The target was the HEPN AbiU2-like domain-containing protein from Kosmotoga.

Target sequence: MKLESILKPEAVDAFYRRKTVFTEEIKILNNIVDALEELDDLPVKTALFEIACVRSVKLLLNSGYTFRNLRLFLYGNVLKPFRKKLSSALEKLENKEKELEATIRKVKNFRDHQIVHLDPRFAFEGEKNEGISLKDIKEILEYLQESVRVIFEAEY

Starting minibinder sequence: STLREDLAENERLLDRARELLHPDDPDSTFGYRLYTNLERAIAPNVDGPISEQTRRDKARAAKILIPILESFIRELEEKRRRRANQ

Structure prediction before any mutation:
Amino acid sequence: MKLESILKPEAVDAFYRRKTVFTEEIKILNNIVDALEELDDLPVKTALFEIACVRSVKLLLNSGYTFRNLRLFLYGNVLKPFRKKLSSALEKLENKEKELEATIRKVKNFRDHQIVHLDPRFAFEGEKNEGISLKDIKEILEYLQESVRVIFEAEY
Amino acid sequence: STLREDLAENERLLDRARELLHPDDPDSTFGYRLYTNLERAIAPNVDGPISEQTRRDKARAAKILIPILESFIRELEEKRRRRANQ
């Protein structure tokens, strides 16, 4: 049984609006990451990488269309017989997000303060120091993709 | 569409962004950064003629960045319209 079938009927339209937003954002980020792995021109890669950093944490913010608010929406609208099963699935995602907390905070700091100067050696060429790297973005993307699968594509 | 058609669309978007986005306006600061990143992504290669691969790289980057910038501009225009009606 799909998640939309276990929600209050009046919540279904709002659920689909969220599905569209989240799916679209993750598709955009995935396209940027795929391009960053295939492109050769450094100025192009630098521009895309800066955008990837900003967009990778967009769905992980406190306000707006975010996974935090999506989870709150689901908790508030799930039918009683399915609350425990939904809660268990969402708790697993929250734990995985917590495992990424340091990575997410590092990327958020870059977005908010632009403190970290982009160095191609750190971003693309495998050196891992205090800077932001493509690996950091890919770890976040993998979590976002799993969240979409659990929330929008799994059966309950 | 061809690479030439994509570059022409980029120029129209860049012209619109240049007119709309102001670095001193807090509402457009992020859009201004997107605009400058798009310009940087499609800038001519200063080291000589553009290889076919470099041209493809720039076109792919533009294809990704254009919808993002267009969405930002649309949202900014709507926000400004709402404020003007208050």

No binder here was made or tested; all structures and binding effects are predictions.

The first design combined Asp57Leu and Ile64Phe in binder helix 3, and it ranked worse than the starting sequence, which remained the incumbent. Asp57 had hydrogen-bonded to the target's backbone at loop residues Asp40 and Asp41, while Ile64 had rested against target Ile32 and Leu48. Leucine cannot make those side-chain hydrogen bonds, and phenylalanine may have been too bulky. The variant had no reliable pose, and neither substitution could be blamed alone.

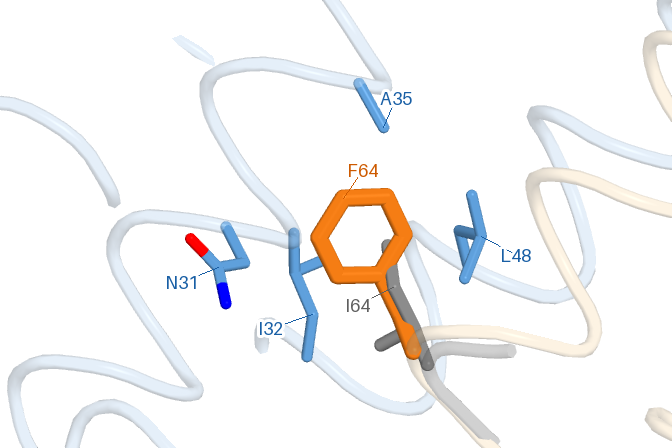
Ile64Phe is overlaid on the earlier pose near target Asn31, Ile32, Ala35 and Leu48, with the old side chain gray, the new one orange and target residues blue. In every panel, a dashed line is a polar contact in that particular model; only those that persist from model to model count as bonds in the text.

Arg60Asn, also in helix 3, was disfavored by the calculation. The arginine had lain against target Ala35 and formed a salt bridge with target Glu38. The variant's placement was uncertain, but a short, neutral asparagine could not have kept that charge pairing.

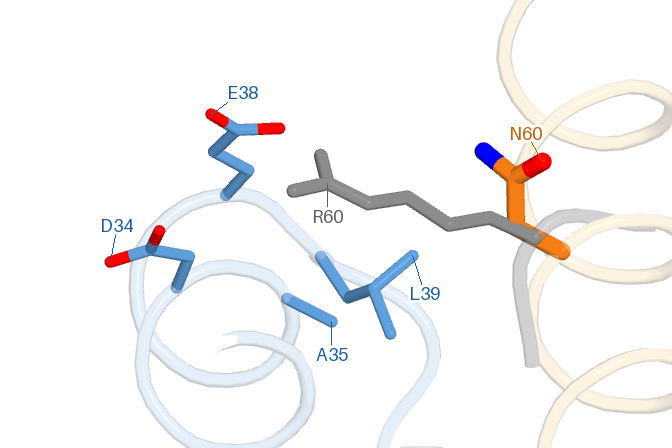
Arg60Asn is shown with target Asp34, Ala35, Glu38 and Leu39.

With Arg40Gly in helix 2, the binder was predicted to bind more weakly. Arg40 had only grazed target Pro43, Ala47 and Glu50, so its contacts hardly explained why no dependable complex emerged. Glycine's flexible backbone may have destabilized the helix.

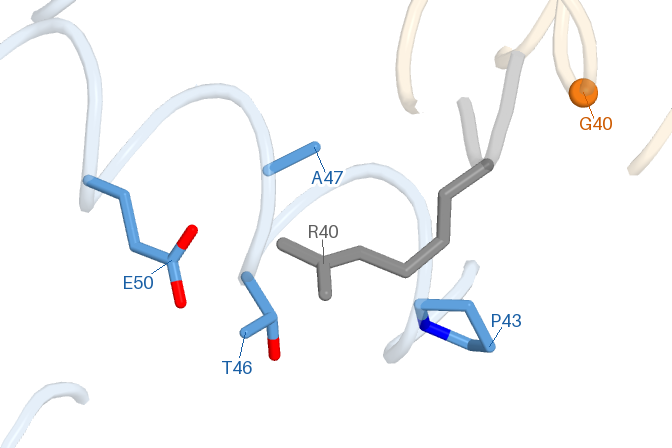
Arg40Gly appears beside target Pro43, Thr46, Ala47 and Glu50.

Leu65Ile in helix 3 left the ranking essentially unchanged and was not kept. Both side chains nestled against target Leu48 and Ile51, suggesting that this hydrophobic patch accepted either branching pattern.

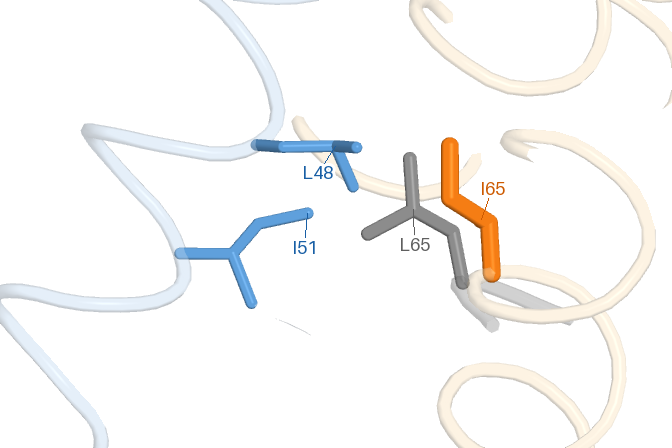
Leu65Ile is drawn with target Leu48 and Ile51.

The Arg40Val design ranked about level with the incumbent, which stayed in place. Valine retained only a glancing contact with target Pro43. Apparently neither the charge nor the reach of arginine was needed here.

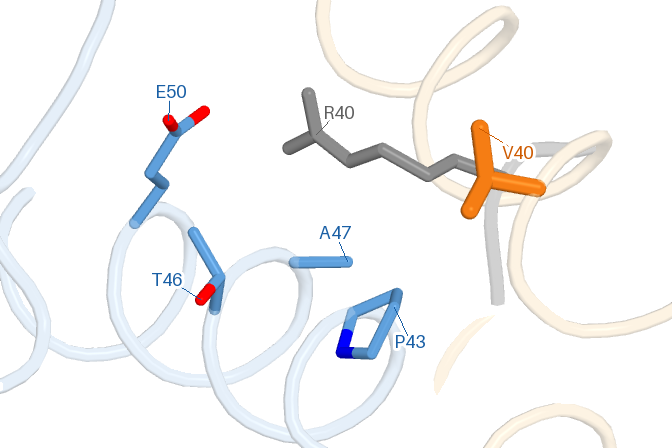
Target Pro43, Thr46, Ala47 and Glu50 are shown around Arg40Val.

Arg40His made no appreciable difference to predicted binding and was set aside. Histidine settled against target Pro43, binder Arg33 gained a hydrogen bond to the backbone of target Gln114, and binder Arg60 reached target Leu39. Additional contacts thus did not guarantee a better rank.

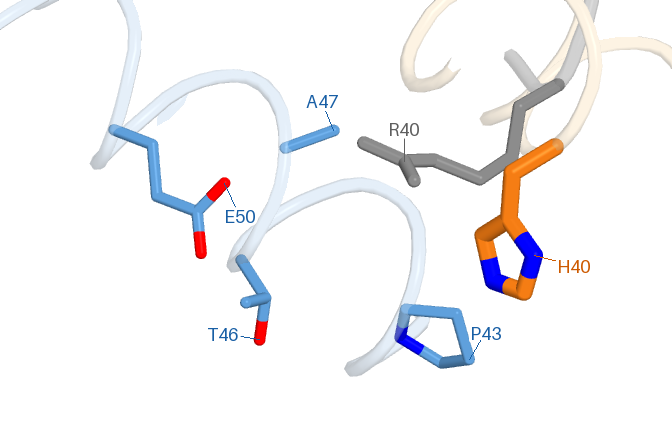
Arg40His is shown near target Pro43, Thr46, Ala47 and Glu50.

Thr54Phe, in helix 3, ranked worse. Threonine had just brushed target Asp41, and the variant could not be placed with confidence. A large aromatic ring was perhaps a poor neighbor for that acidic loop.

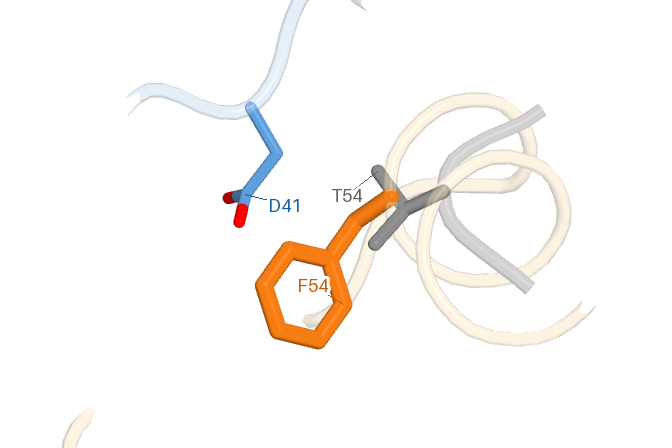
Thr54Phe appears with target Asp41.

The calculation disfavored Arg60Trp. It yielded no trustworthy pose to compare with arginine's contacts at target Ala35 and Glu38. Tryptophan is large but uncharged, so bulk alone seemed unable to replace the salt bridge.

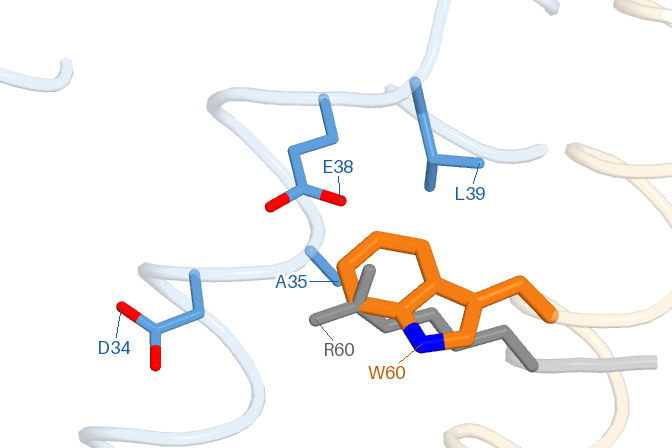
Arg60Trp is drawn beside target Asp34, Ala35, Glu38 and Leu39.

A design joining Arg33Thr in helix 2 with Asp57Phe and Lys58Arg in helix 3 was predicted to bind more weakly. It removed both the arginine paired with target Glu50 and the aspartate bonded to the target's loop backbone, whereas Lys58 had merely skimmed target Val44. Either polar loss could have mattered, but the binding mode was unresolved and the effects inseparable.

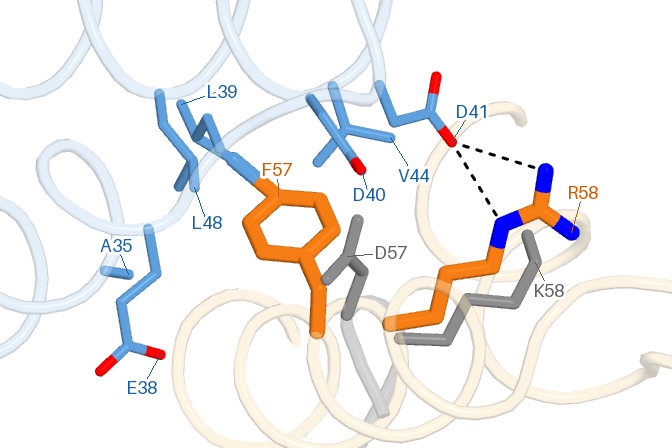
Asp57Phe and Lys58Arg are shown with target residues including Leu39, Asp40, Asp41 and Val44.

Arg60Gln ranked worse than the incumbent, still the starting sequence. Like asparagine and tryptophan, glutamine gave no convincing complex. These replacements differed in size but all lacked a positive charge, pointing to the salt bridge with target Glu38 as the likely requirement.

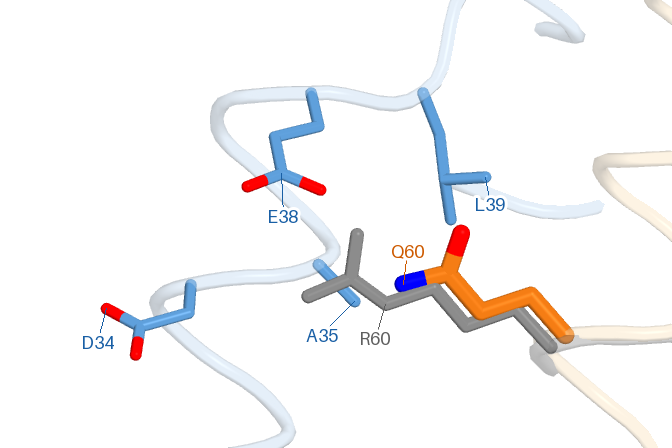
Target Asp34, Ala35, Glu38 and Leu39 are drawn around Arg60Gln.

Ser28Ala and Phe30Gln in helix 2, together with Gln53Lys in helix 3, ranked far better, and this design became the incumbent. Gln53 had made only faint contact with target Asp40, but Lys53 formed a salt bridge with it and a hydrogen bond to the backbone of target Glu38. Binder Ala61 also gained packing against target Val44. Gln30 gave up most of phenylalanine's contact with target Val54, and position 28 had no lasting contact before or after. Matching lysine to the acidic loop was a plausible source of the gain, although no design isolated it.

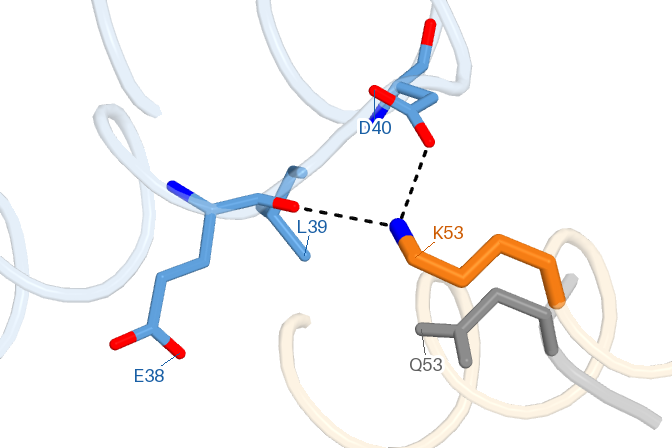
Gln53Lys is shown with target Glu38, Leu39 and Asp40.

Arg33His and Asn37His in helix 2, plus Thr54Asn in helix 3, were strongly disfavored against the new incumbent. Target Glu50 lost its salt bridge from Arg33 and its hydrogen bond from Asn37, and His37 scarcely reached target Ala47. Asn54 lacked the packing that threonine had by then made with target Asp41. Elsewhere, binder Lys53 lost its hydrogen bond to the target backbone, and binder Ala41 and Ala61 left target Val44, suggesting a general loosening.

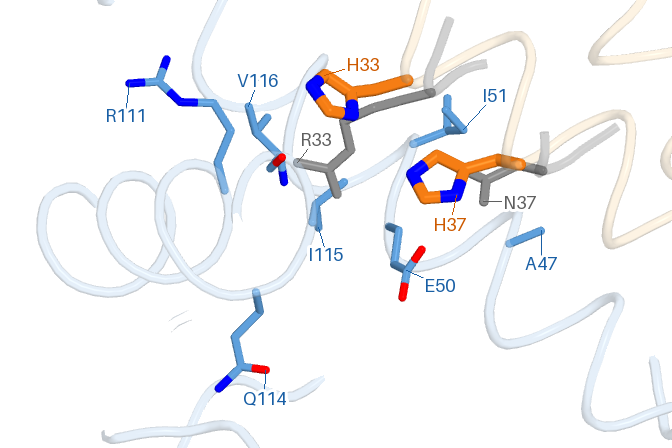
Arg33His and Asn37His appear with target residues including Ala47, Glu50, Ile51 and Gln114.

Gln30Ser, in helix 2, roughly tied with the incumbent and was not carried forward. The slight contact with target Val54 disappeared, while binder Asn37 gained contact with target Ile51 and binder Ala61 parted from target Val44. Glutamine seemed to contribute little in this setting.

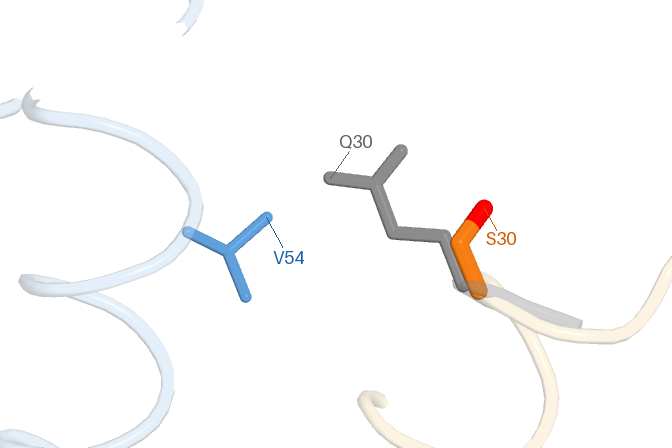
Gln30Ser is drawn with target Val54.

Combining Thr29Gln and Arg40Ile in helix 2 with Ala61Ile in helix 3 gave a design predicted to bind far more weakly. Thr29 had made no persistent contact, and the peripheral position 40 had earlier tolerated valine. Ala61, however, had fitted against target Val44 and Leu48, where isoleucine may have lacked room. With simultaneous changes and no reliable pose, crowding remained a conjecture.

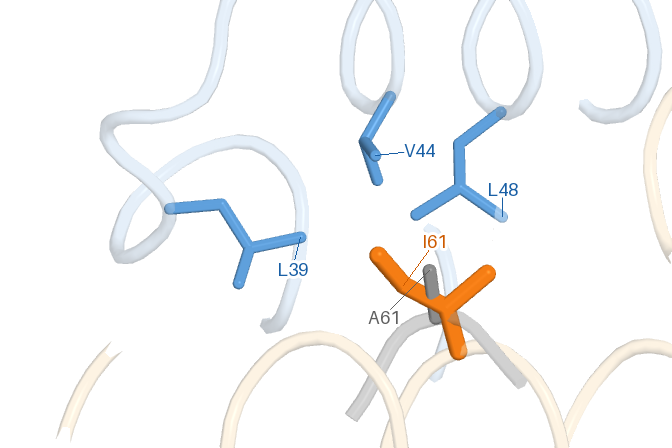
Ala61Ile is shown among target Leu39, Val44 and Leu48.

Arg18Glu, in helix 1, was strongly favored by the calculation and entered the incumbent. Neither side chain touched the target consistently. Elsewhere, binder Leu34 and Ala61 lost their packing with target Ile51 and Leu48, respectively, and binder Asn37 lost its hydrogen bond to target Glu50. The contacts therefore did not explain the gain; the charge reversal may have acted through the binder's own fold.

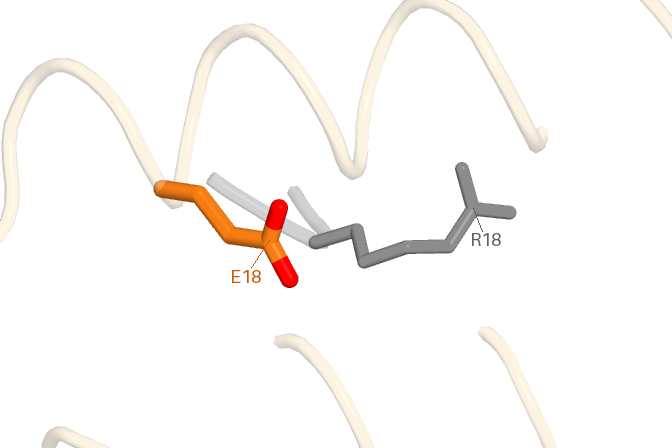
Arg18Glu is shown with the old binder overlaid on the new pose and no target residue near enough to draw.

The helix 3 pair Ile64Val and Ile68Arg ranked far worse. Ile64 had leaned on target Leu48, and Ile68 on target Ile28 and Arg55. The variant could not be positioned securely. Valine may have been too short to preserve the packing, and arginine would have brought a positive charge toward a hydrophobic residue and another arginine.

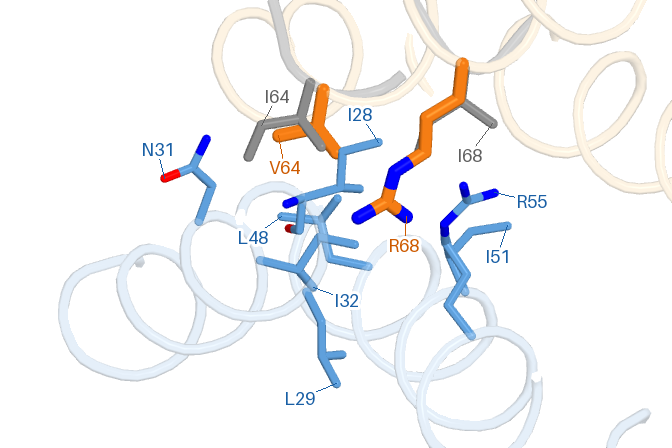
Ile64Val and Ile68Arg are overlaid on the earlier pose near target residues including Ile28, Ile32, Leu48 and Arg55.

With Glu11Arg in helix 1 and Gly31Met in helix 2, the binder was predicted to bind more tightly, and both substitutions were kept. Methionine packed against target Val54, where glycine had offered no side chain, while position 11 made no sustained contact in either form. Binder Gln30 also gained contact with target Gln114, and binder Thr54 lost its packing with target Asp41. The added hydrophobic contact was a reasonable explanation, though Gly31Met was never assessed alone.

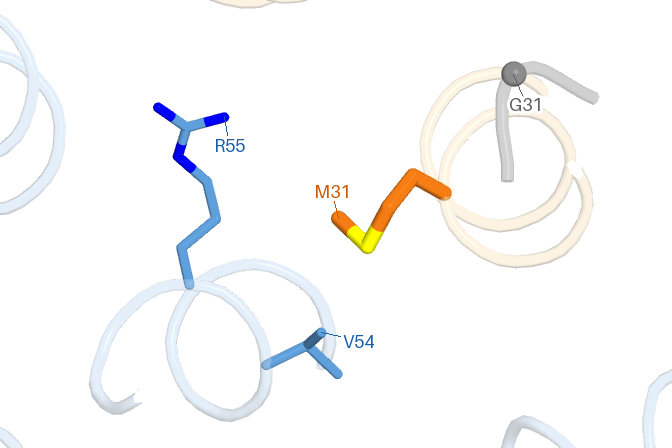
Gly31Met appears near target Val54 and Arg55, with the old binder overlaid on the new pose.

That design was the best overall and ranked far better than the start. It carried Glu11Arg, Arg18Glu, Ser28Ala, Phe30Gln, Gly31Met and Gln53Lys, and its interface was predicted with confidence.

Final sequence: STLREDLAENRRLLDRAEELLHPDDPDATQMYRLYTNLERAIAPNVDGPISEKTRRDKARAAKILIPILESFIRELEEKRRRRANQ

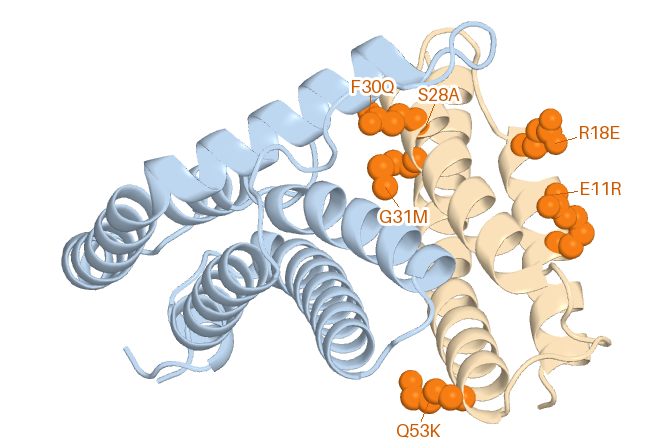
The whole final complex is shown with the target pale blue, the binder pale orange and side chains that differ from the start as orange spheres.

Against this target, the predictions favored a hydrophobic center bordered by charge pairs. In the final model, binder Met31 and Leu34 covered target Val54, and binder Tyr35 lay against target Ile51 while hydrogen-bonding to target Arg55. Binder Leu38 met target Val44, Ala47, Leu48 and Ile51, the small binder Ala41 fitted against target Pro43 and Val44, and binder Ile68 covered target Ile28 and Ile32.

Along the target's acidic stretch, the favored binder offered long, positive side chains, Lys53 and Arg60, for target Asp40 and Glu38, respectively. Binder Asp57 hydrogen-bonded to the loop backbone despite the nearby negative charge of target Asp40. Acidic binder residues Asp27 and Glu75 paired with target Arg111 and Lys58, although Glu75 also lay near target Glu25.

The predictions argued against neutral residues at binder position 60, glycine at 40 and phenylalanine at 54. Less conclusively, because the substitutions came in groups, they disfavored hydrophobic replacements for Asp57, more bulk at 61, resizing Ile64, arginine at 68 and replacing Arg33 or Asn37. They strongly favored glutamate over arginine at binder position 18, even without a steady contact with the target.